A minibinder against peptidyl-prolyl cis-trans isomerase C

The starting design was a 94-residue minibinder that sat with its first two helices against peptidyl-prolyl cis-trans isomerase C from Pseudomonadaceae. All structures and binding effects described here were computed, not measured.

Target sequence: MARATARHILVSTEAKCNELKAAIEGGADFAQVAKENSSCPSSRDGGNLGSFGPGQMVREFDTVVFSAPLNEVQGPVKTQFGYHLLEVTSRED

Starting binder sequence: SMSREELLERLENVLEEVLFVSPNNPERALDKVEQYLEMLVEEWIRKGARYADEVLEIFFEDVEKEYGERMSRAQRRRFERLKRKFIRRVRRAA

Predicted structure:
Amino acid sequence: MARATARHILVSTEAKCNELKAAIEGGADFAQVAKENSSCPSSRDGGNLGSFGPGQMVREFDTVVFSAPLNEVQGPVKTQFGYHLLEVTSRED
Amino acid sequence: SMSREELLERLENVLEEVLFVSPNNPERALDKVEQYLEMLVEEWIRKGARYADEVLEIFFEDVEKEYGERMSRAQRRRFERLKRKFIRRVRRAA
């Protein structure tokens, strides 16, 4: 059964999301950026969402998590909650 | 100490993440509620949060609004236990 772990950052605007993506692609630490910027409680743990299987999270996230390369920041991903950056940290079958 | 508005905002963010990580599964949602509230309430007790019980009541009403019709009887009992657990904890610390 497929499982993945991932981390994310949620911000309210696309502009801020793009700014943070560029910073991470330029070498900023994803976990530190999450702690400083994400509105979610997971920000205290670097944006860590823990382990989950297909279909357990919102659909917009599910497609990215089970197809994207590991350890590469993805996004912005738009959900009803705002704009997310996402990084898959592990995936196993 | 933390203001009522700040506490409400923190719990709104908890609910958003719960809905994001478990939109369709009340049992998993309750797991996340428990996880996130353990961290948050510990901080509130440490910092002093006068309105904590009031805002927790509102939060649990919102969780029930989102998930309540999909909860089994067992999940409903777990929901009520979690509500009592955290509200009693903040009241004892007050």

Along helix 1, binder N13, V14 and E17 lay against the target stretch from S39 to S42, while binder E16 and L19 leaned on target F81. Binder F20 occupied a largely hydrophobic pocket, and V21 and P23 covered target M57 beside it. From helix 2, binder R28, K32, Y36 and E43 reached target Q56, L49, P41 and R44, respectively. Each variant was compared with its parent, the best design at that point.

The first edit, R to T at position 28, left predicted affinity about the same. Binder R28 had rested against target Q56 and hydrogen-bonded to it, whereas the short threonine hardly reached it. That interaction apparently contributed little, and the starting design remained the parent.

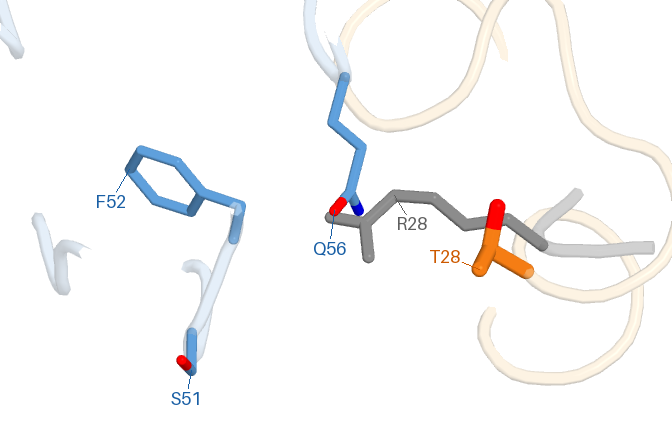
R to T at position 28, with the old side chain in gray, the new one in orange, and target S51, F52 and Q56 in blue. In every panel, a dashed line is a polar contact in that particular model; the discussion ignores those that don't recur across predictions.

With F to I at position 20, predicted affinity rose. The phenylalanine had touched target H8, L49, M57, V58, F61, F81 and H84. Isoleucine packed only against F61, F81 and H84, but preserved the main-chain hydrogen bond to target V58. The ring may have been too bulky to sit comfortably, despite its wider contacts. I20 was carried forward.

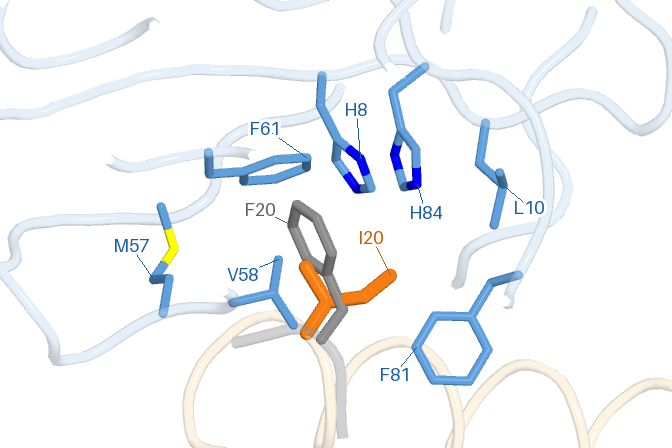
F to I at position 20, among target H8, M57, V58, F61, F81 and H84.

I to T at position 20 ranked better than that new parent. Threonine held the backbone bond to target V58 and the contact with F61, giving up F81 and H84. It is branched like isoleucine but smaller and polar, which may suit a pocket that includes histidines, although no new hydrogen bond appeared to support this. The T20 design became the parent.

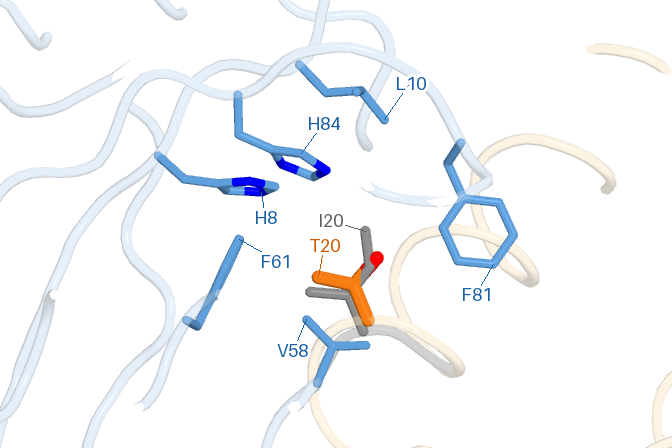
I to T at position 20, with target V58, F61, F81 and H84.

Pairing V to I at position 21 with P to M at position 23 made predicted affinity fall sharply. Binder I21 still touched target M57 and added L49, and M23 lay on target M57 and V58 as the proline had. Farther away, binder M39 lost its packing against target R44. Crowding at position 21 or a looser loop without proline could be responsible, but the pair could not separate these possibilities.

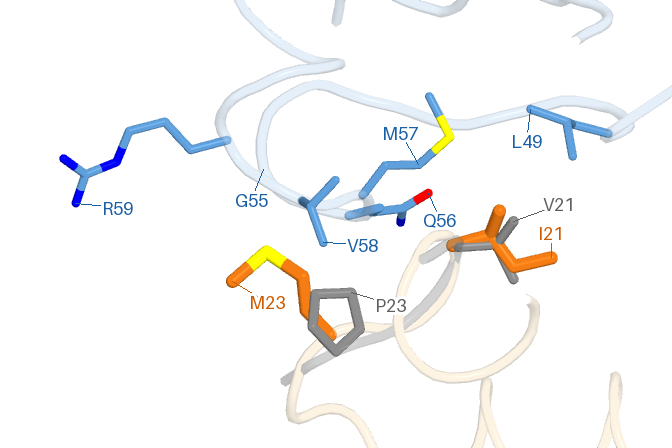
V to I at position 21 and P to M at position 23, near target L49, M57 and V58.

The variant with E to D at position 17 ranked far worse. In the parent, E17 hydrogen-bonded to target H8 and to both the side chain and backbone of S42, while lying along C40 and P41. The aspartate variant could not be placed reliably on the target. Since the charge was unchanged, the likely problem was reach, aspartate being one methylene shorter.

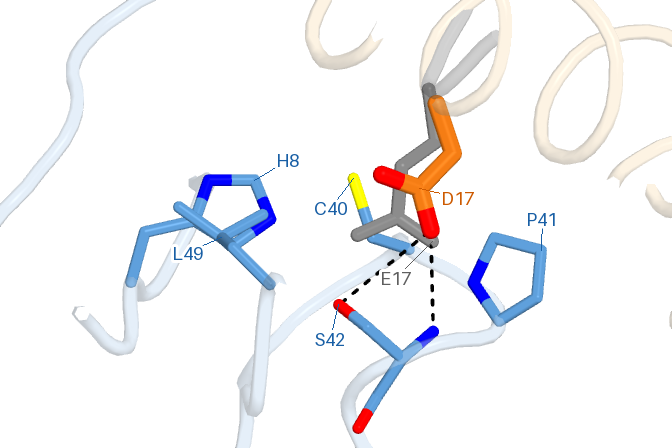
E to D at position 17, with target H8, C40, P41 and S42.

A large fall in predicted affinity followed E to L at position 17. Leucine kept contact with target C40 and P41 but had no way to hydrogen-bond to H8 or S42. Binder N13, V21 and M39 also lost packing, suggesting that the glutamate's polar bonds helped seat the wider interface.

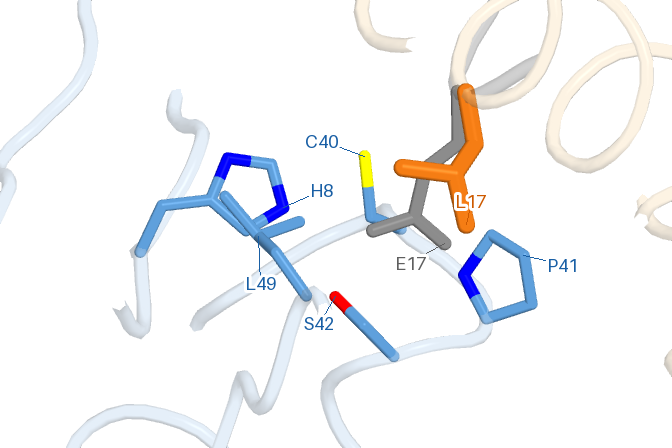
E to L at position 17, beside target H8, C40, P41 and S42.

V to W at position 21 ranked far below the parent. Where valine had touched only target M57, the indole extended to H8, L49, F52, F61 and L86 as well, and the contacts of binder helix 2 rearranged. The added packing did not explain the result. Possibly a ring this large could be accommodated only with strain.

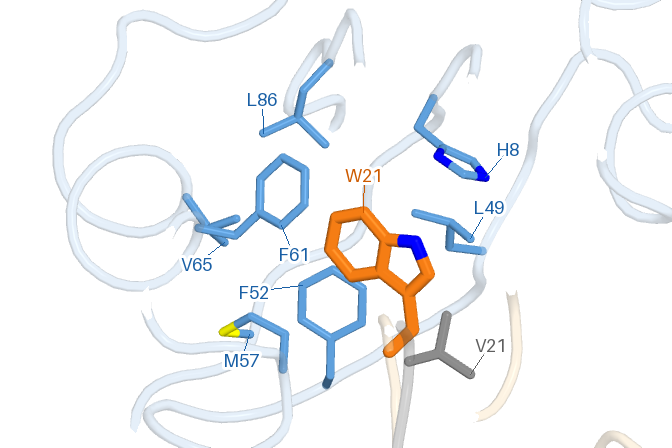
V to W at position 21, among target H8, L49, F52, M57, F61 and L86.

Predicted affinity fell with K to M at position 32. The lysine had donated a hydrogen bond to the backbone of target L49, whereas methionine, similar in shape but lacking the amine, found no lasting contact. Binder R28 gained a bond to the backbone of target S51, and binder M39 lost one to target R44. The missing amine was the simplest explanation.

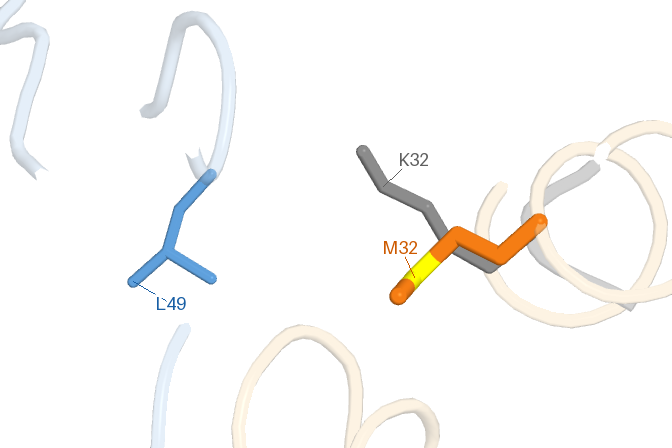
K to M at position 32, next to target L49.

Changing P to G at position 23 gave a far worse ranking. Glycine formed a main-chain hydrogen bond with target Q56, but the packing of the proline ring on target M57 and V58 was gone. Proline probably supplied both a nonpolar surface and a stiff loop, and glycine offers neither.

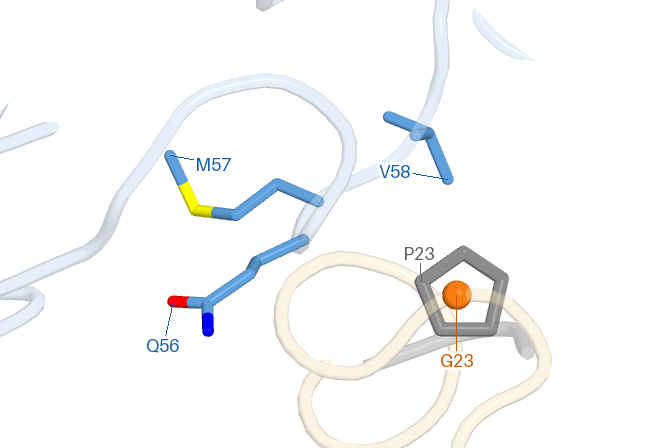
P to G at position 23, with target Q56, M57 and V58.

When N to T at position 13 was combined with K to M at position 32, predicted affinity fell steeply. Binder T13 stayed against target S39 without the asparagine's hydrogen bond to its backbone, and M32 again left target L49 unbonded. Binder M39 also came away from target R44. The drop exceeded that for M32 alone, so threonine seemed to add a cost in this setting, perhaps because its branched side chain suits a helix poorly.

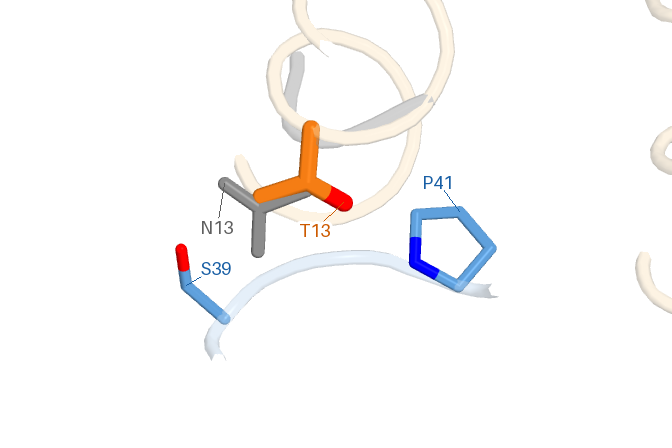
N to T at position 13, near target S39 and P41.

R to D at position 10, together with V to A at position 14, ranked better. Binder R10 had made no stable contact, whereas D10 formed a salt bridge with target R44. A14 only grazed target P41, on which the valine had packed. Target R44 also gained packing from binder L40 and a salt bridge from binder E43, and no longer lay near the positive binder R46. Better charge matching was a plausible cause, though neither edit was tested alone. Both joined T20 in the parent.

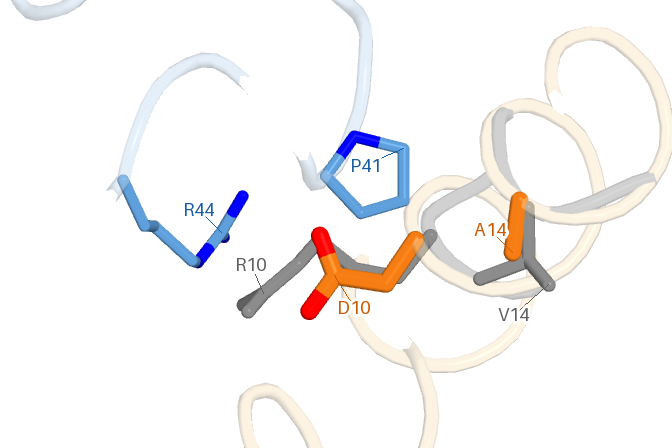
R to D at position 10 and V to A at position 14, with target P41 and R44.

Against this parent, A to K at position 14 with E to I at position 17 ranked far worse, and no dependable bound arrangement emerged. Isoleucine could not reproduce the glutamate's hydrogen bonds to target H8 and S42, which may have been enough, given the earlier edits there. Any cost of a long, charged lysine beside target P41 remained unresolved.

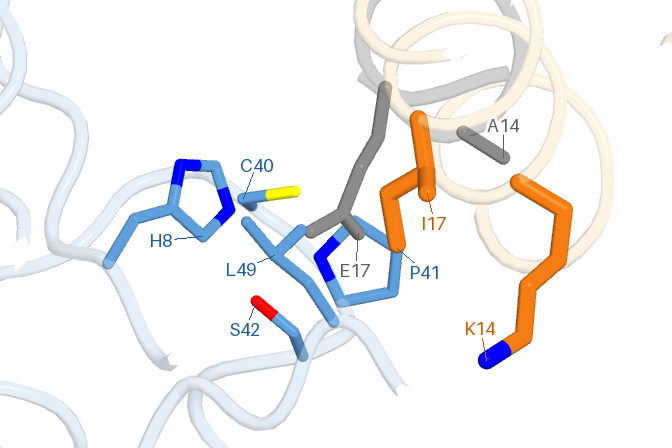
A to K at position 14 and E to I at position 17, near target H8, C40, P41 and S42.

The variant carrying N to V at position 13 and T to V at position 20 fell in predicted affinity. Binder V13 touched target S39 and C40 but lost the bond to the S39 backbone. V20, with a methyl in place of the hydroxyl, retained the threonine's contacts and added target F81. Meanwhile, binder D10 and L40 disengaged from target R44. The result fitted a preference for polarity at position 20, but equally a cost of branching at position 13.

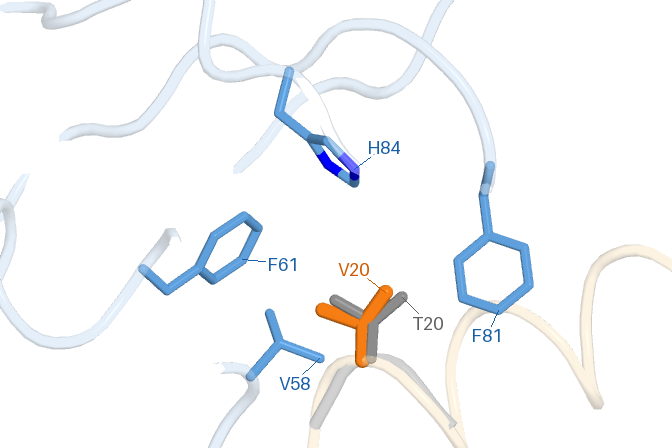
T to V at position 20, with target V58, F61, F81 and H84.

E to I at position 16 left the ranking essentially unchanged. Both side chains lay against target F81, so the ring seemed to need only some aliphatic surface, which either could provide. The parent kept E16.

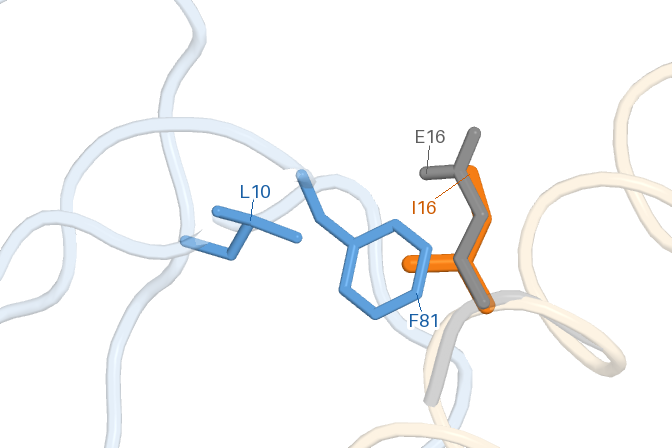
E to I at position 16, beside target L10 and F81.

Predicted affinity held steady with N to G at position 13. Glycine gave up the hydrogen bond to target S39 and merely brushed S39, C40 and P41. The bond therefore looked dispensable, and its loss alone was unlikely to explain the variants containing T13 or V13. N13 stayed in the parent.

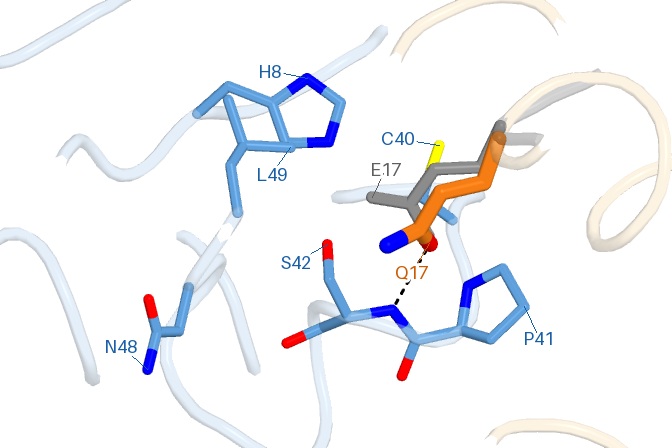
N to G at position 13, with target S39 and P41.

E to Q at position 17 plus Y to M at position 36 ranked far worse, leaving the binder's placement uncertain. Glutamine matches glutamate in length but is neutral and swaps an acceptor oxygen for a donor group, which may suit target H8 and S42 poorly. The tyrosine ring that had rested on target P41 was removed too, so the loss could not be assigned to either edit.

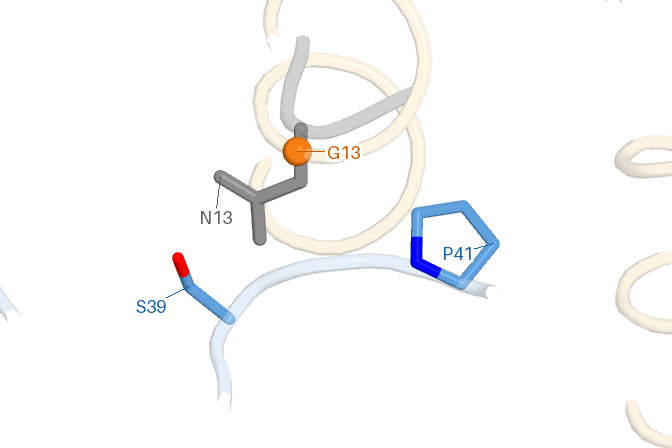
E to Q at position 17, near target H8, C40, P41 and S42.

Two charge reversals, E to R at position 17 and R to E at position 28, brought a large fall in predicted affinity. No well-defined complex was obtained. Binder R28 had been bonded to target Q56 and the S51 backbone, but had earlier tolerated replacement by threonine. Suspicion thus fell mainly on R17, a bulky donor where an acceptor had faced target H8 and S42, although E28 may have contributed.

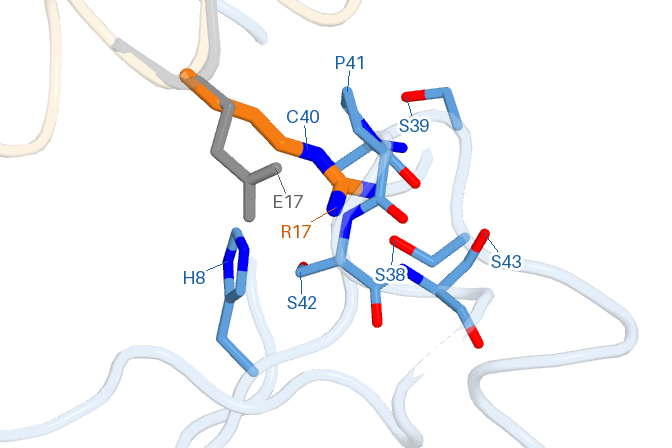
E to R at position 17, with the variant laid onto the parent's pose beside target H8, C40, P41 and S42.

With E to P at position 17, the design ranked far worse and had no trustworthy position on the target. Proline removed the carboxylate that had engaged target H8 and S42. Lacking a backbone NH, it probably disturbed binder helix 1 as well.

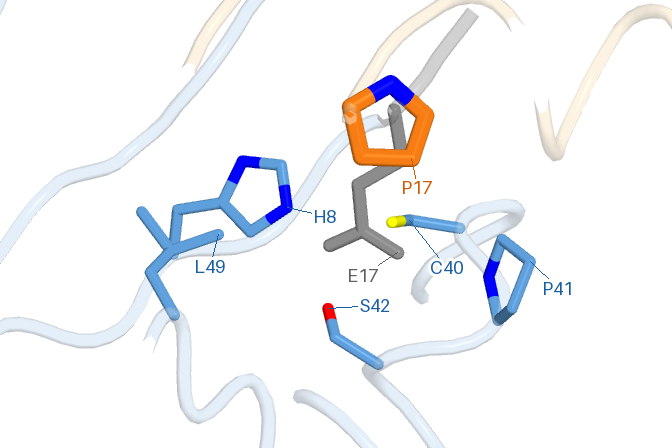
E to P at position 17, with target H8, C40, P41 and S42.

The best design overall carried R to D at position 10, V to A at position 14 and F to T at position 20. It ranked far better than the start, and its interface was predicted with confidence.

Final binder sequence: SMSREELLEDLENALEEVLTVSPNNPERALDKVEQYLEMLVEEWIRKGARYADEVLEIFFEDVEKEYGERMSRAQRRRFERLKRKFIRRVRRAA

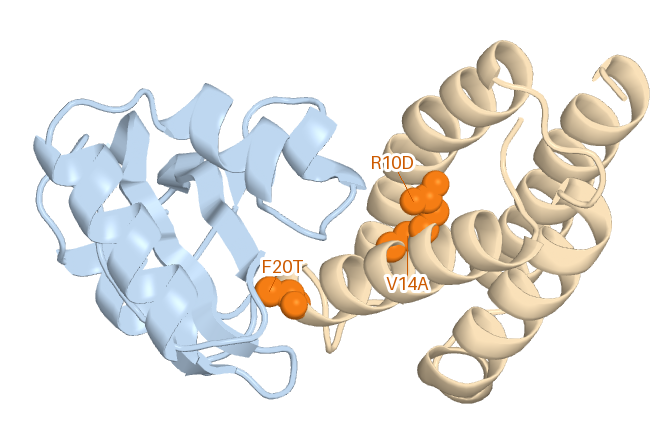
The whole final complex, with the target in pale blue, the binder in pale orange and the side chains that differ from the start as orange spheres.

Against this target, the predictions favored above all a glutamate at binder position 17, with the reach and acceptor oxygens to engage target H8 and S42. Every variant that replaced it ranked far worse. At position 20 they preferred a small, polar threonine to isoleucine or phenylalanine, with the backbone bonded to target V58. They also favored a compact valine at 21 and a proline at 23 over target M57, and a lysine at 32 to bond with the backbone of target L49. An aspartate at 10 facing target R44 was favored in combination with an alanine at 14 beside target P41.

Binder positions 13, 16 and 28 each tolerated a very different residue, although threonine and valine at 13 appeared only in paired edits that ranked worse. The main things the predictions argued against were any change to E17, large aromatic rings at 20 or 21, glycine in place of the loop proline, and loss of the amine at 32. Touching more of the target's pocket was not in itself a route to higher predicted affinity.